# Side-chain variation in a nanobody directed at KhpA

The starting design was a 126-residue nanobody (VHH), modelled with all three of its complementarity-determining regions (CDRs) against the bacterial RNA-binding protein KhpA. All structures and binding outcomes described here were computed by structure prediction, and none was measured experimentally.

Target sequence: MPMSQELLTYLTRALVAHPEDVVIQSEEEGDATVLKVQVNPQDLGRLIGRGGKTAKALRELVGKAAACHKEGKVQVLILE

Starting design: QVQLVESGGGLVQPGGSLRLSCAASGFTKRGIILYDMGWFRQAPGQGLEAVAAIDGYEGKIYYADSVKGRFTISRDNSKNTLYLQMNSLRAEDTAVYYCAARSLRLLNYDNEFNYWGQGTLVTVSS

Structure prediction before any mutation:
Amino acid sequence: MPMSQELLTYLTRALVAHPEDVVIQSEEEGDATVLKVQVNPQDLGRLIGRGGKTAKALRELVGKAAACHKEGKVQVLILE
Amino acid sequence: QVQLVESGGGLVQPGGSLRLSCAASGFTKRGIILYDMGWFRQAPGQGLEAVAAIDGYEGKIYYADSVKGRFTISRDNSKNTLYLQMNSLRAEDTAVYYCAARSLRLLNYDNEFNYWGQGTLVTVSS
Repeated sequence: MPMSQELLTYLTRALVAHPEDVVIQSEEEGDATVLKVQVNPQDLGRLIGRGGKTAKALRELVGKAAACHKEGKVQVLILE
Repeated sequence: QVQLVESGGGLVQPGGSLRLSCAASGFTKRGIILYDMGWFRQAPGQGLEAVAAIDGYEGKIYYADSVKGRFTISRDNSKNTLYLQMNSLRAEDTAVYYCAARSLRLLNYDNEFNYWGQGTLVTVSS
């Protein structure tokens, strides 16, 4: 499992009320890996955060982890 | 799939007011609350300037210094519509105004606004 995906999984489970419902899958789309995050619908707002600040911070951290481990471009898609 | 359509532009005298609207369609069931949205403008011979923005999910509102106190951004989530109330208009406000959106769910590498309308012209002239 890539470090970026491991980190995203860890952080998402730590942020939500229902960590047992967290599913993260990777897909290749063009020259990027898309990490698709599914959470309990009641946790969507918690994961995104006011002004999107939580989601934006997650993307930044995951992107840096991917860069540090030479995993290429990574995008995060939060599924609703 | 997401589409943004601006309206409300036109010719107005200095000191006058206009209200711009941006109708959004093609969103998922939660609508525009899952997007950062904003107004940008481009005056003749100038670059693109951010005018006002509103973060999604009950986030902050931002204004360019040149419009603070005169312009008000707002949105109606139930109608998927973004607004810009422009008061005390000046000649330097003449520009094409664009509505733009950025997903809070698809978090791109570069954080750019990805969805743009075609623009609506505002002319402030005597």

Residues were numbered sequentially along each chain, without an antibody numbering scheme. The binder's CDR3 lay along a target strand, where R105 and L107 made backbone hydrogen bonds with target I78 and V76, respectively. CDR2 met the glycine-rich loop spanning target G49 to G52. In CDR1, D36 formed a salt bridge with K56 on a target helix, while T28 and R30 reached target E80 and L44. Each mutant was made from the running best, initially this design, and compared with it.

## 1. N108→D

In CDR3, N108 hydrogen-bonded to target Q75 and, through its backbone, to target R59. The mutation N108→D replaced its amide with a carboxylate. This was predicted to hurt binding, and the starting design was retained. No reliable pose emerged, so the cause could not be traced to particular contacts, although aspartate added a negative charge and removed a hydrogen-bond donor.

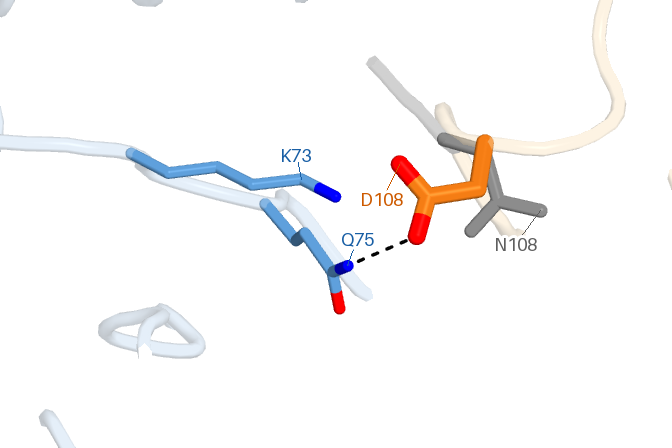
Binder N108→D near target K73 and Q75, with the old side chain in gray, the new one in orange and target residues in blue. Throughout, dashed lines are the polar contacts of just the one model drawn; the text goes by what most predictions agree on, which may be fewer bonds.

## 2. Y57→I

Y57 in CDR2 rested against target G45 and I48 and hydrogen-bonded to the backbones of target G45 and G51. The binder with Y57→I was expected to bind less avidly than the running best and was set aside. Its placement was too uncertain for contacts to be assigned. A branched aliphatic group may have covered this glycine-rich surface less well than a flat ring.

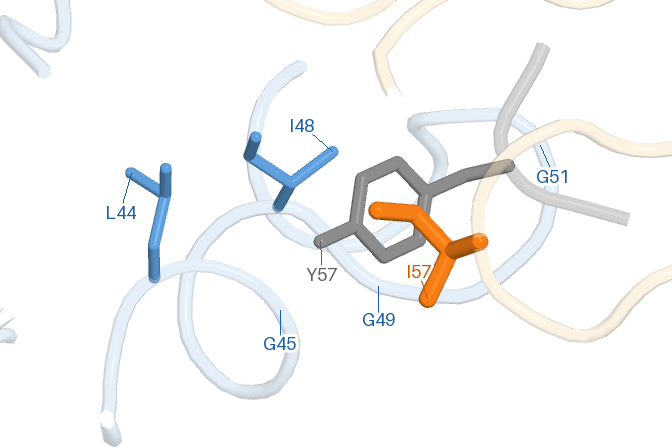
Binder Y57→I with target L44, G45, I48, G49 and G51.

## 3. R105→L

R105 in CDR3 hydrogen-bonded to the backbone of target I78, lay against target I78 and E80, and formed a salt bridge with the latter. When R105→L was introduced, the predicted complex was far tighter, and this mutant became the running best.

Leucine gave up the salt bridge but preserved the backbone pairing and packing, and it also reached target I48. Elsewhere, binder E58 gained a salt bridge with target R50. Nonpolar contact with the target's isoleucines was probably worth more at this position than charge pairing.

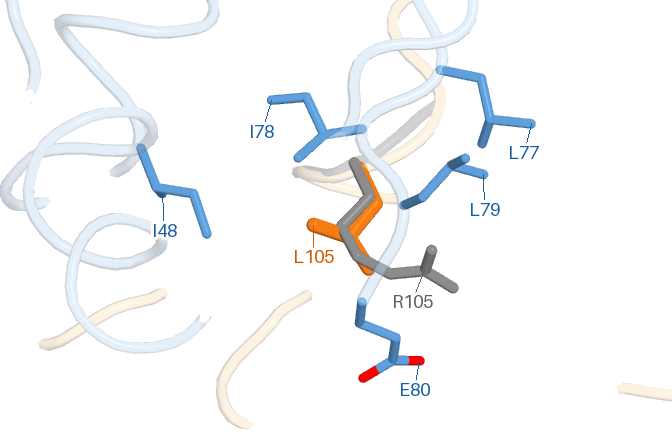
Binder R105→L with target I48, L77, I78, L79 and E80.

## 4. N108→T

In the new running best, binder N108 made only its backbone hydrogen bond to target R59. N108→T appeared beneficial to predicted binding and was carried forward. Threonine contacted target Q75 in place of that bond, and the adjacent binder L107 gained contact with target K56. A small, neutral, β-branched residue plausibly suited the extended backbone beside the target strand.

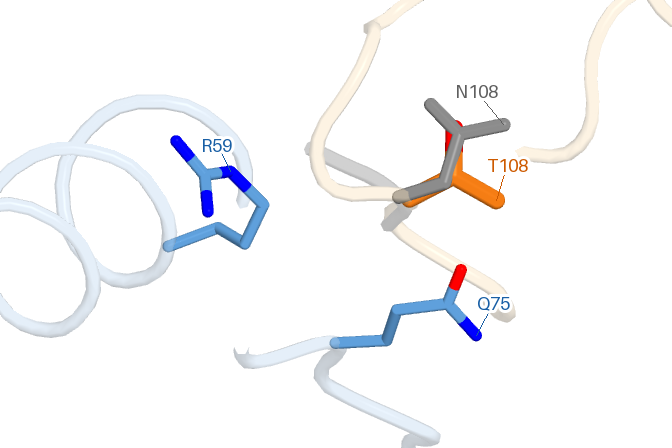
Binder N108→T with target R59 and Q75.

## 5. L105→S

The mutation L105→S altered the CDR3 leucine that sat against target I48, I78 and E80. It was computed to hurt binding, so leucine stayed. Serine kept the backbone hydrogen bond with target I78 but none of the packing, and a new contact between binder L34 and target E80 did not compensate. This suggested that the position needed nonpolar bulk as well as backbone pairing.

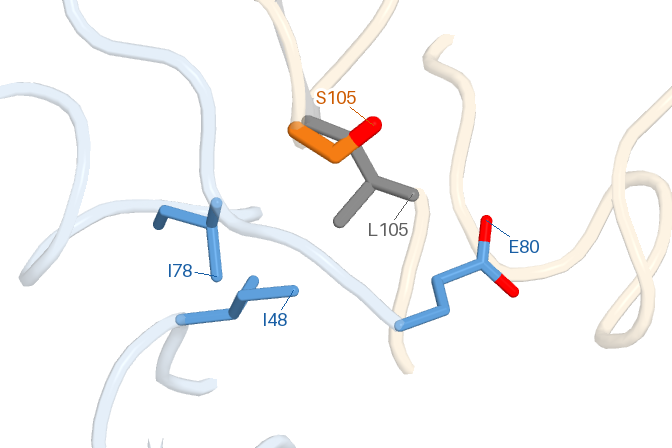
Binder L105→S with target I48, I78 and E80.

## 6. D36→A

D36 in CDR1 engaged the target through its salt bridge with K56. The binder with D36→A was predicted to bind far less avidly than the running best and was discarded. The complex could not be modelled with confidence. Since alanine cannot pair with lysine, the result was consistent with the salt bridge anchoring the nanobody to the target helix.

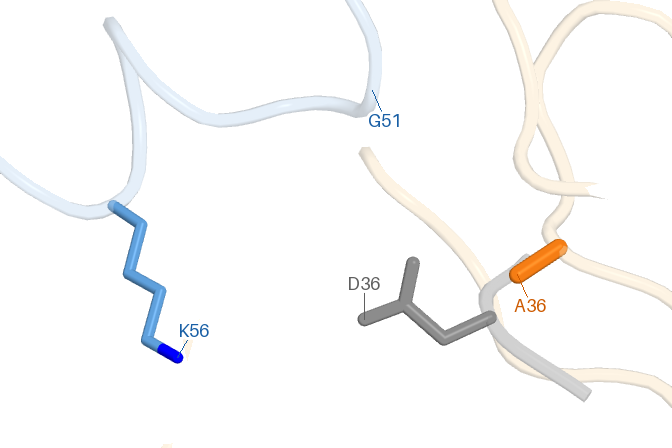
Binder D36→A with target G51 and K56.

## 7. Y109→L

In the running best, Y109 of CDR3 lay over target K73 and Q75, at the beginning of the strand. With Y109→L, the modelled complex was weaker, and tyrosine was kept. Leucine reached only target K73, and binder L107 lost contact with target K56. The broader aromatic side chain probably spanned these long polar residues in a way that leucine could not.

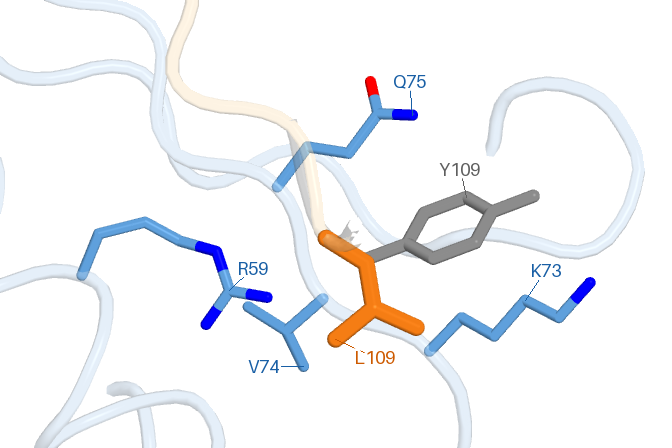
Binder Y109→L with target R59, K73, V74 and Q75.

## 8. L106→I

L106 in CDR3 leaned on L77 of the target strand. The isomeric exchange L106→I appeared largely inconsequential for predicted binding, and the running best was unchanged. Isoleucine only grazed target V76 and L77, binder K29 gained contact with target E80, and binder L107 parted from target K56. Close packing at position 106 therefore seemed dispensable, and loss of the L107 contact with K56 did not by itself signal a poorer design.

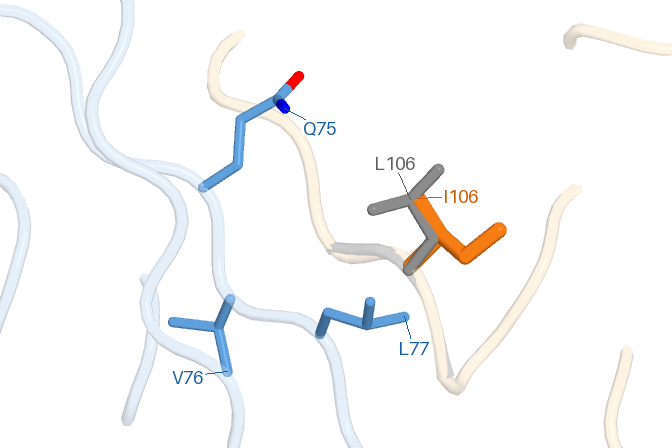
Binder L106→I with target Q75, V76 and L77.

## 9. Y57→E

The mutation Y57→E placed an acid in CDR2, where tyrosine covered target G45, I48 and G49 and shared a backbone hydrogen bond with target G51. It was predicted to hurt binding severely and was not kept. Glutamate made only marginal contact with target G51, and binder G56 also lost its backbone bond to that residue. Together with the isoleucine mutant, this suggested that the ring held CDR2 in register with the target loop.

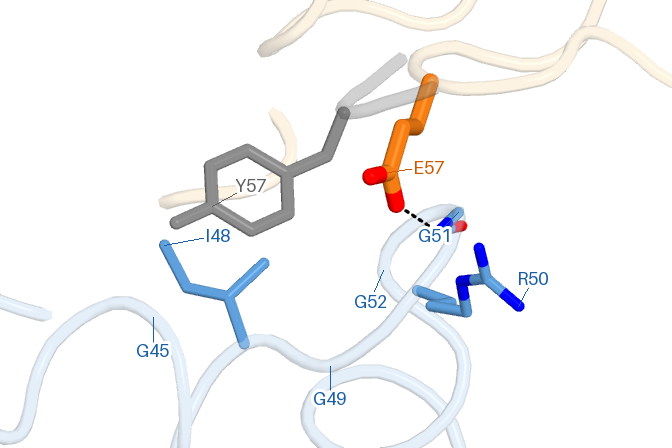
Binder Y57→E with target G45, I48, G49, R50, G51 and G52.

## 10. D55→N

D55 in CDR2 sat against target G51. The binder with D55→N was expected to bind less avidly than the running best, so aspartate remained. Asparagine touched the same glycine, and only the contact between binder L107 and target K56 disappeared, which left the result largely unexplained. Removing a negative charge near that lysine may have been responsible.

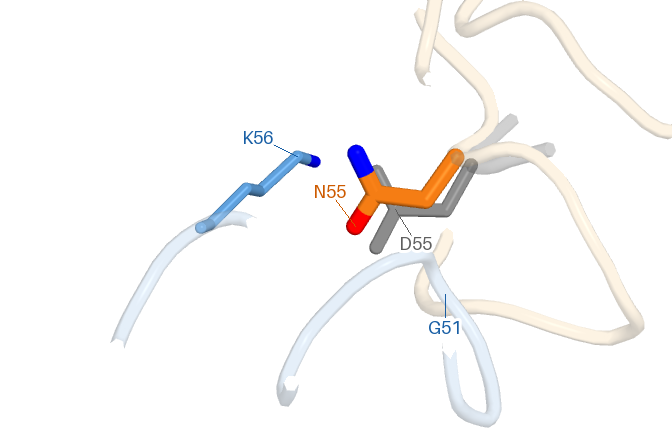
Binder D55→N with target G51 and K56.

## 11. K60→D

K60 in CDR2 lay close to another positive side chain, K53 on a target helix. When K60→D reversed its charge, the computed complex was tighter, and the mutant became the running best. Aspartate formed a salt bridge with target K53. The likely explanation was that a local repulsion had been turned into an attraction.

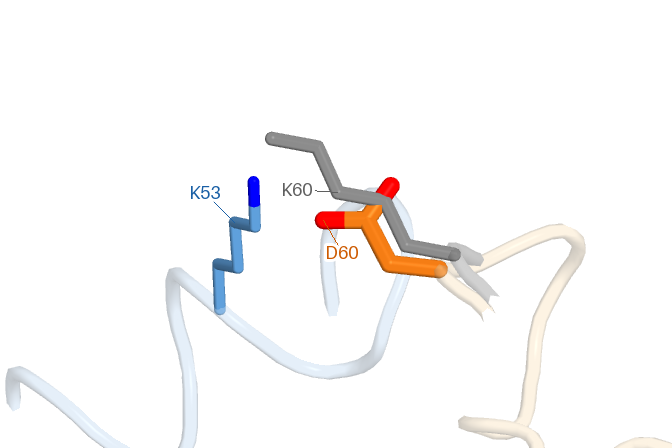
Binder K60→D with target K53.

## 12. Y109→N

Binder Y109 still covered target K73 and Q75. Y109→N, which substituted a short amide for the ring, appeared detrimental to predicted binding and was dropped. Asparagine lost those contacts and merely brushed target R59, while binder L107 no longer touched target K56. As with leucine, the replacement was probably too small to cover the same surface.

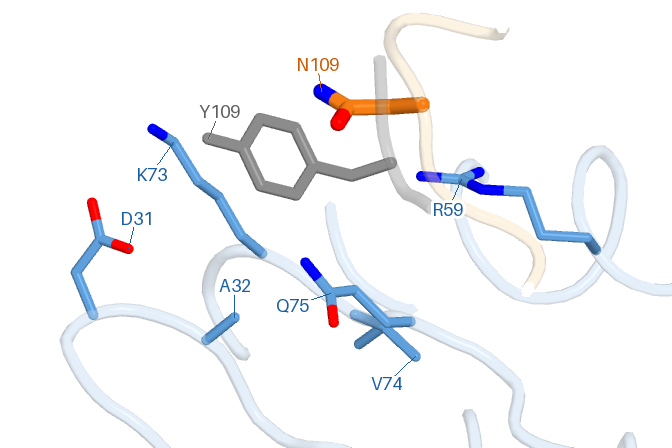
Binder Y109→N with target residues including R59, K73, V74 and Q75.

## 13. T108→E

The mutation T108→E concerned the CDR3 threonine, which touched target Q75 and by this stage also made a backbone hydrogen bond to target R59. The change hurt modelled binding, and threonine was retained. Glutamate stayed against target Q75, but the backbone bond was lost, as was the contact of binder L107 with target K56. Taken with the aspartate mutant, this implied that a carboxylate suited the position poorly, despite the nearby target arginine.

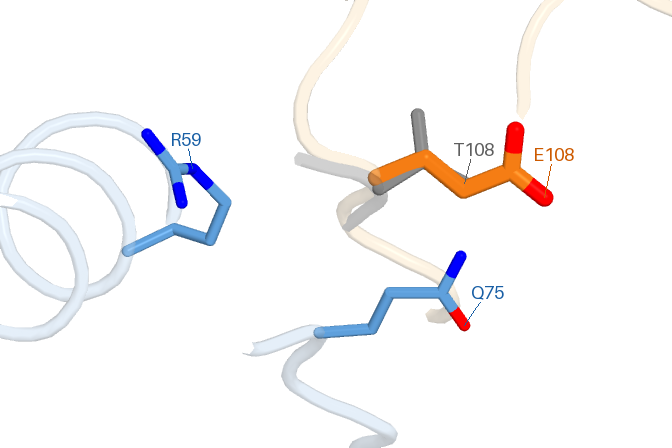
Binder T108→E with target R59 and Q75.

## 14. L105→H

Binder L105 nestled among target I48, I78 and E80. The binder with L105→H was predicted to bind far less avidly than the running best and was not carried forward. Histidine preserved only the backbone bond with target I78. In addition, binder L107 lost target K56, and binder Y109 lost target K73 and Q75. A rigid, polar ring probably fitted the nonpolar patch badly and disturbed more of CDR3 than the small serine had.

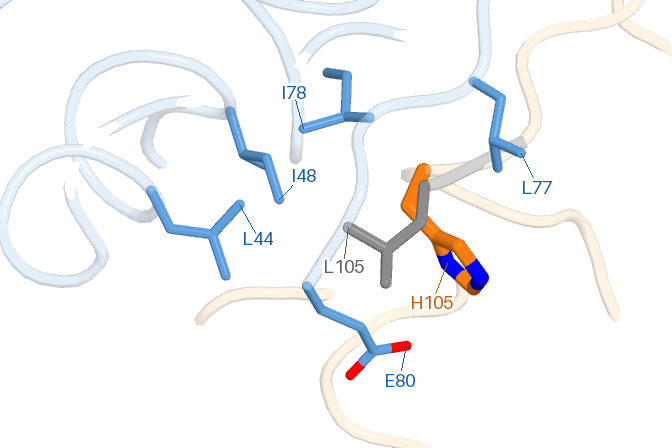
Binder L105→H with target L44, I48, L77, I78 and E80.

## 15. D36→Q

Binder D36 remained paired with target K56. When D36→Q introduced a longer, neutral amide, the predicted complex was much weaker, and aspartate was kept. As with alanine, no dependable binding geometry was obtained. Hydrogen-bonding capacity alone thus seemed insufficient, and the site probably required the negative charge, perhaps with the short reach of aspartate.

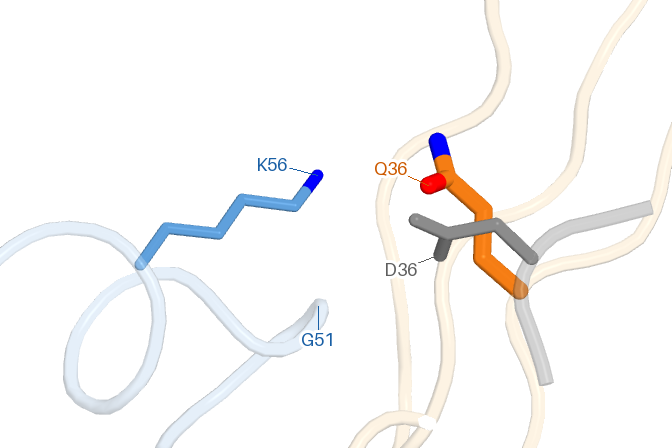
Binder D36→Q with target G51 and K56.

## 16. L107→F

L107 in CDR3 sat between A55, K56 and R59 of the target helix and V76 of the target strand, pairing with the V76 backbone. L107→F appeared strongly detrimental to computed binding and was rejected. Phenylalanine kept the backbone bond, but its side chain met only target R59. Binder T108 lost its bond to that arginine, and binder Y109 lost target Q75. The ring was probably too large for the space between helix and strand.

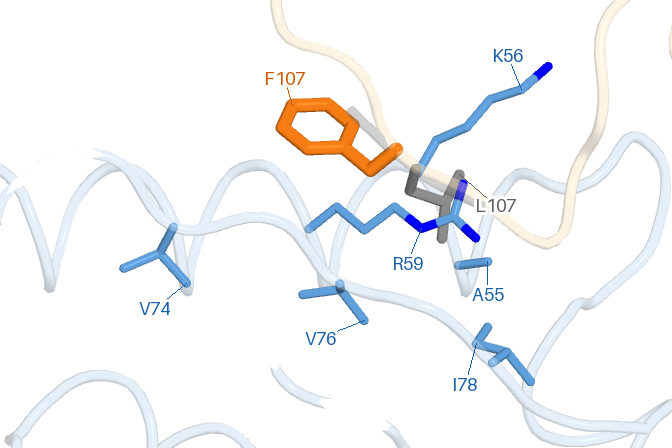
Binder L107→F with target A55, K56, R59, V74, V76 and I78.

## The resulting design and the preferences of the target

The best design overall was mutant 11, which carried R105→L/N108→T/K60→D. It was predicted to bind far better than the starting design, and its interface was modelled with confidence.

Final design: QVQLVESGGGLVQPGGSLRLSCAASGFTKRGIILYDMGWFRQAPGQGLEAVAAIDGYEGDIYYADSVKGRFTISRDNSKNTLYLQMNSLRAEDTAVYYCAARSLLLLTYDNEFNYWGQGTLVTVSS

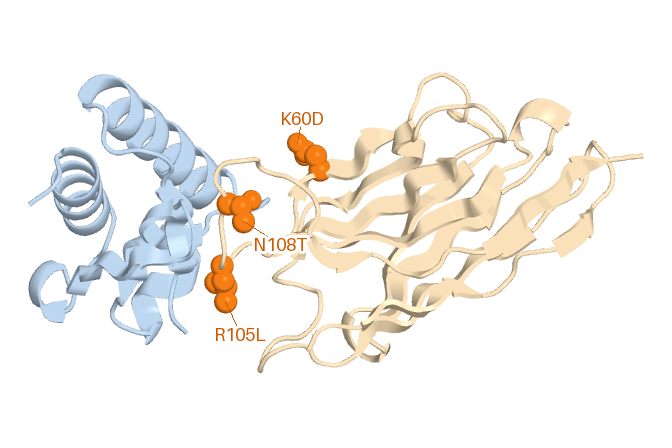
The whole final complex, with the target in pale blue, the binder in pale orange and the side chains of R105→L/N108→T/K60→D as orange spheres.

Along the target strand, the predictions favored backbone pairing supported by well-fitted aliphatic side chains. Leucine was preferred at binder position 105, against target I48 and I78, and at 107, between helix and strand, whereas 106 tolerated isoleucine. Neutral threonine at binder 108 and tyrosine at 109 best covered the region around target Q75.

At the glycine-rich loop and adjoining helix, the predictions favored tyrosine at binder 57 and aspartates facing the target's lysines. In the final model, binder D36 and D55 both formed salt bridges with target K56, and binder D60 with target K53. The binder changes predicted to be worth avoiding were neutralizing 36 or 55, placing lysine at 60, removing the ring at 57 or 109, and introducing a polar residue at 105, a bulky aromatic at 107 or an acid at 108.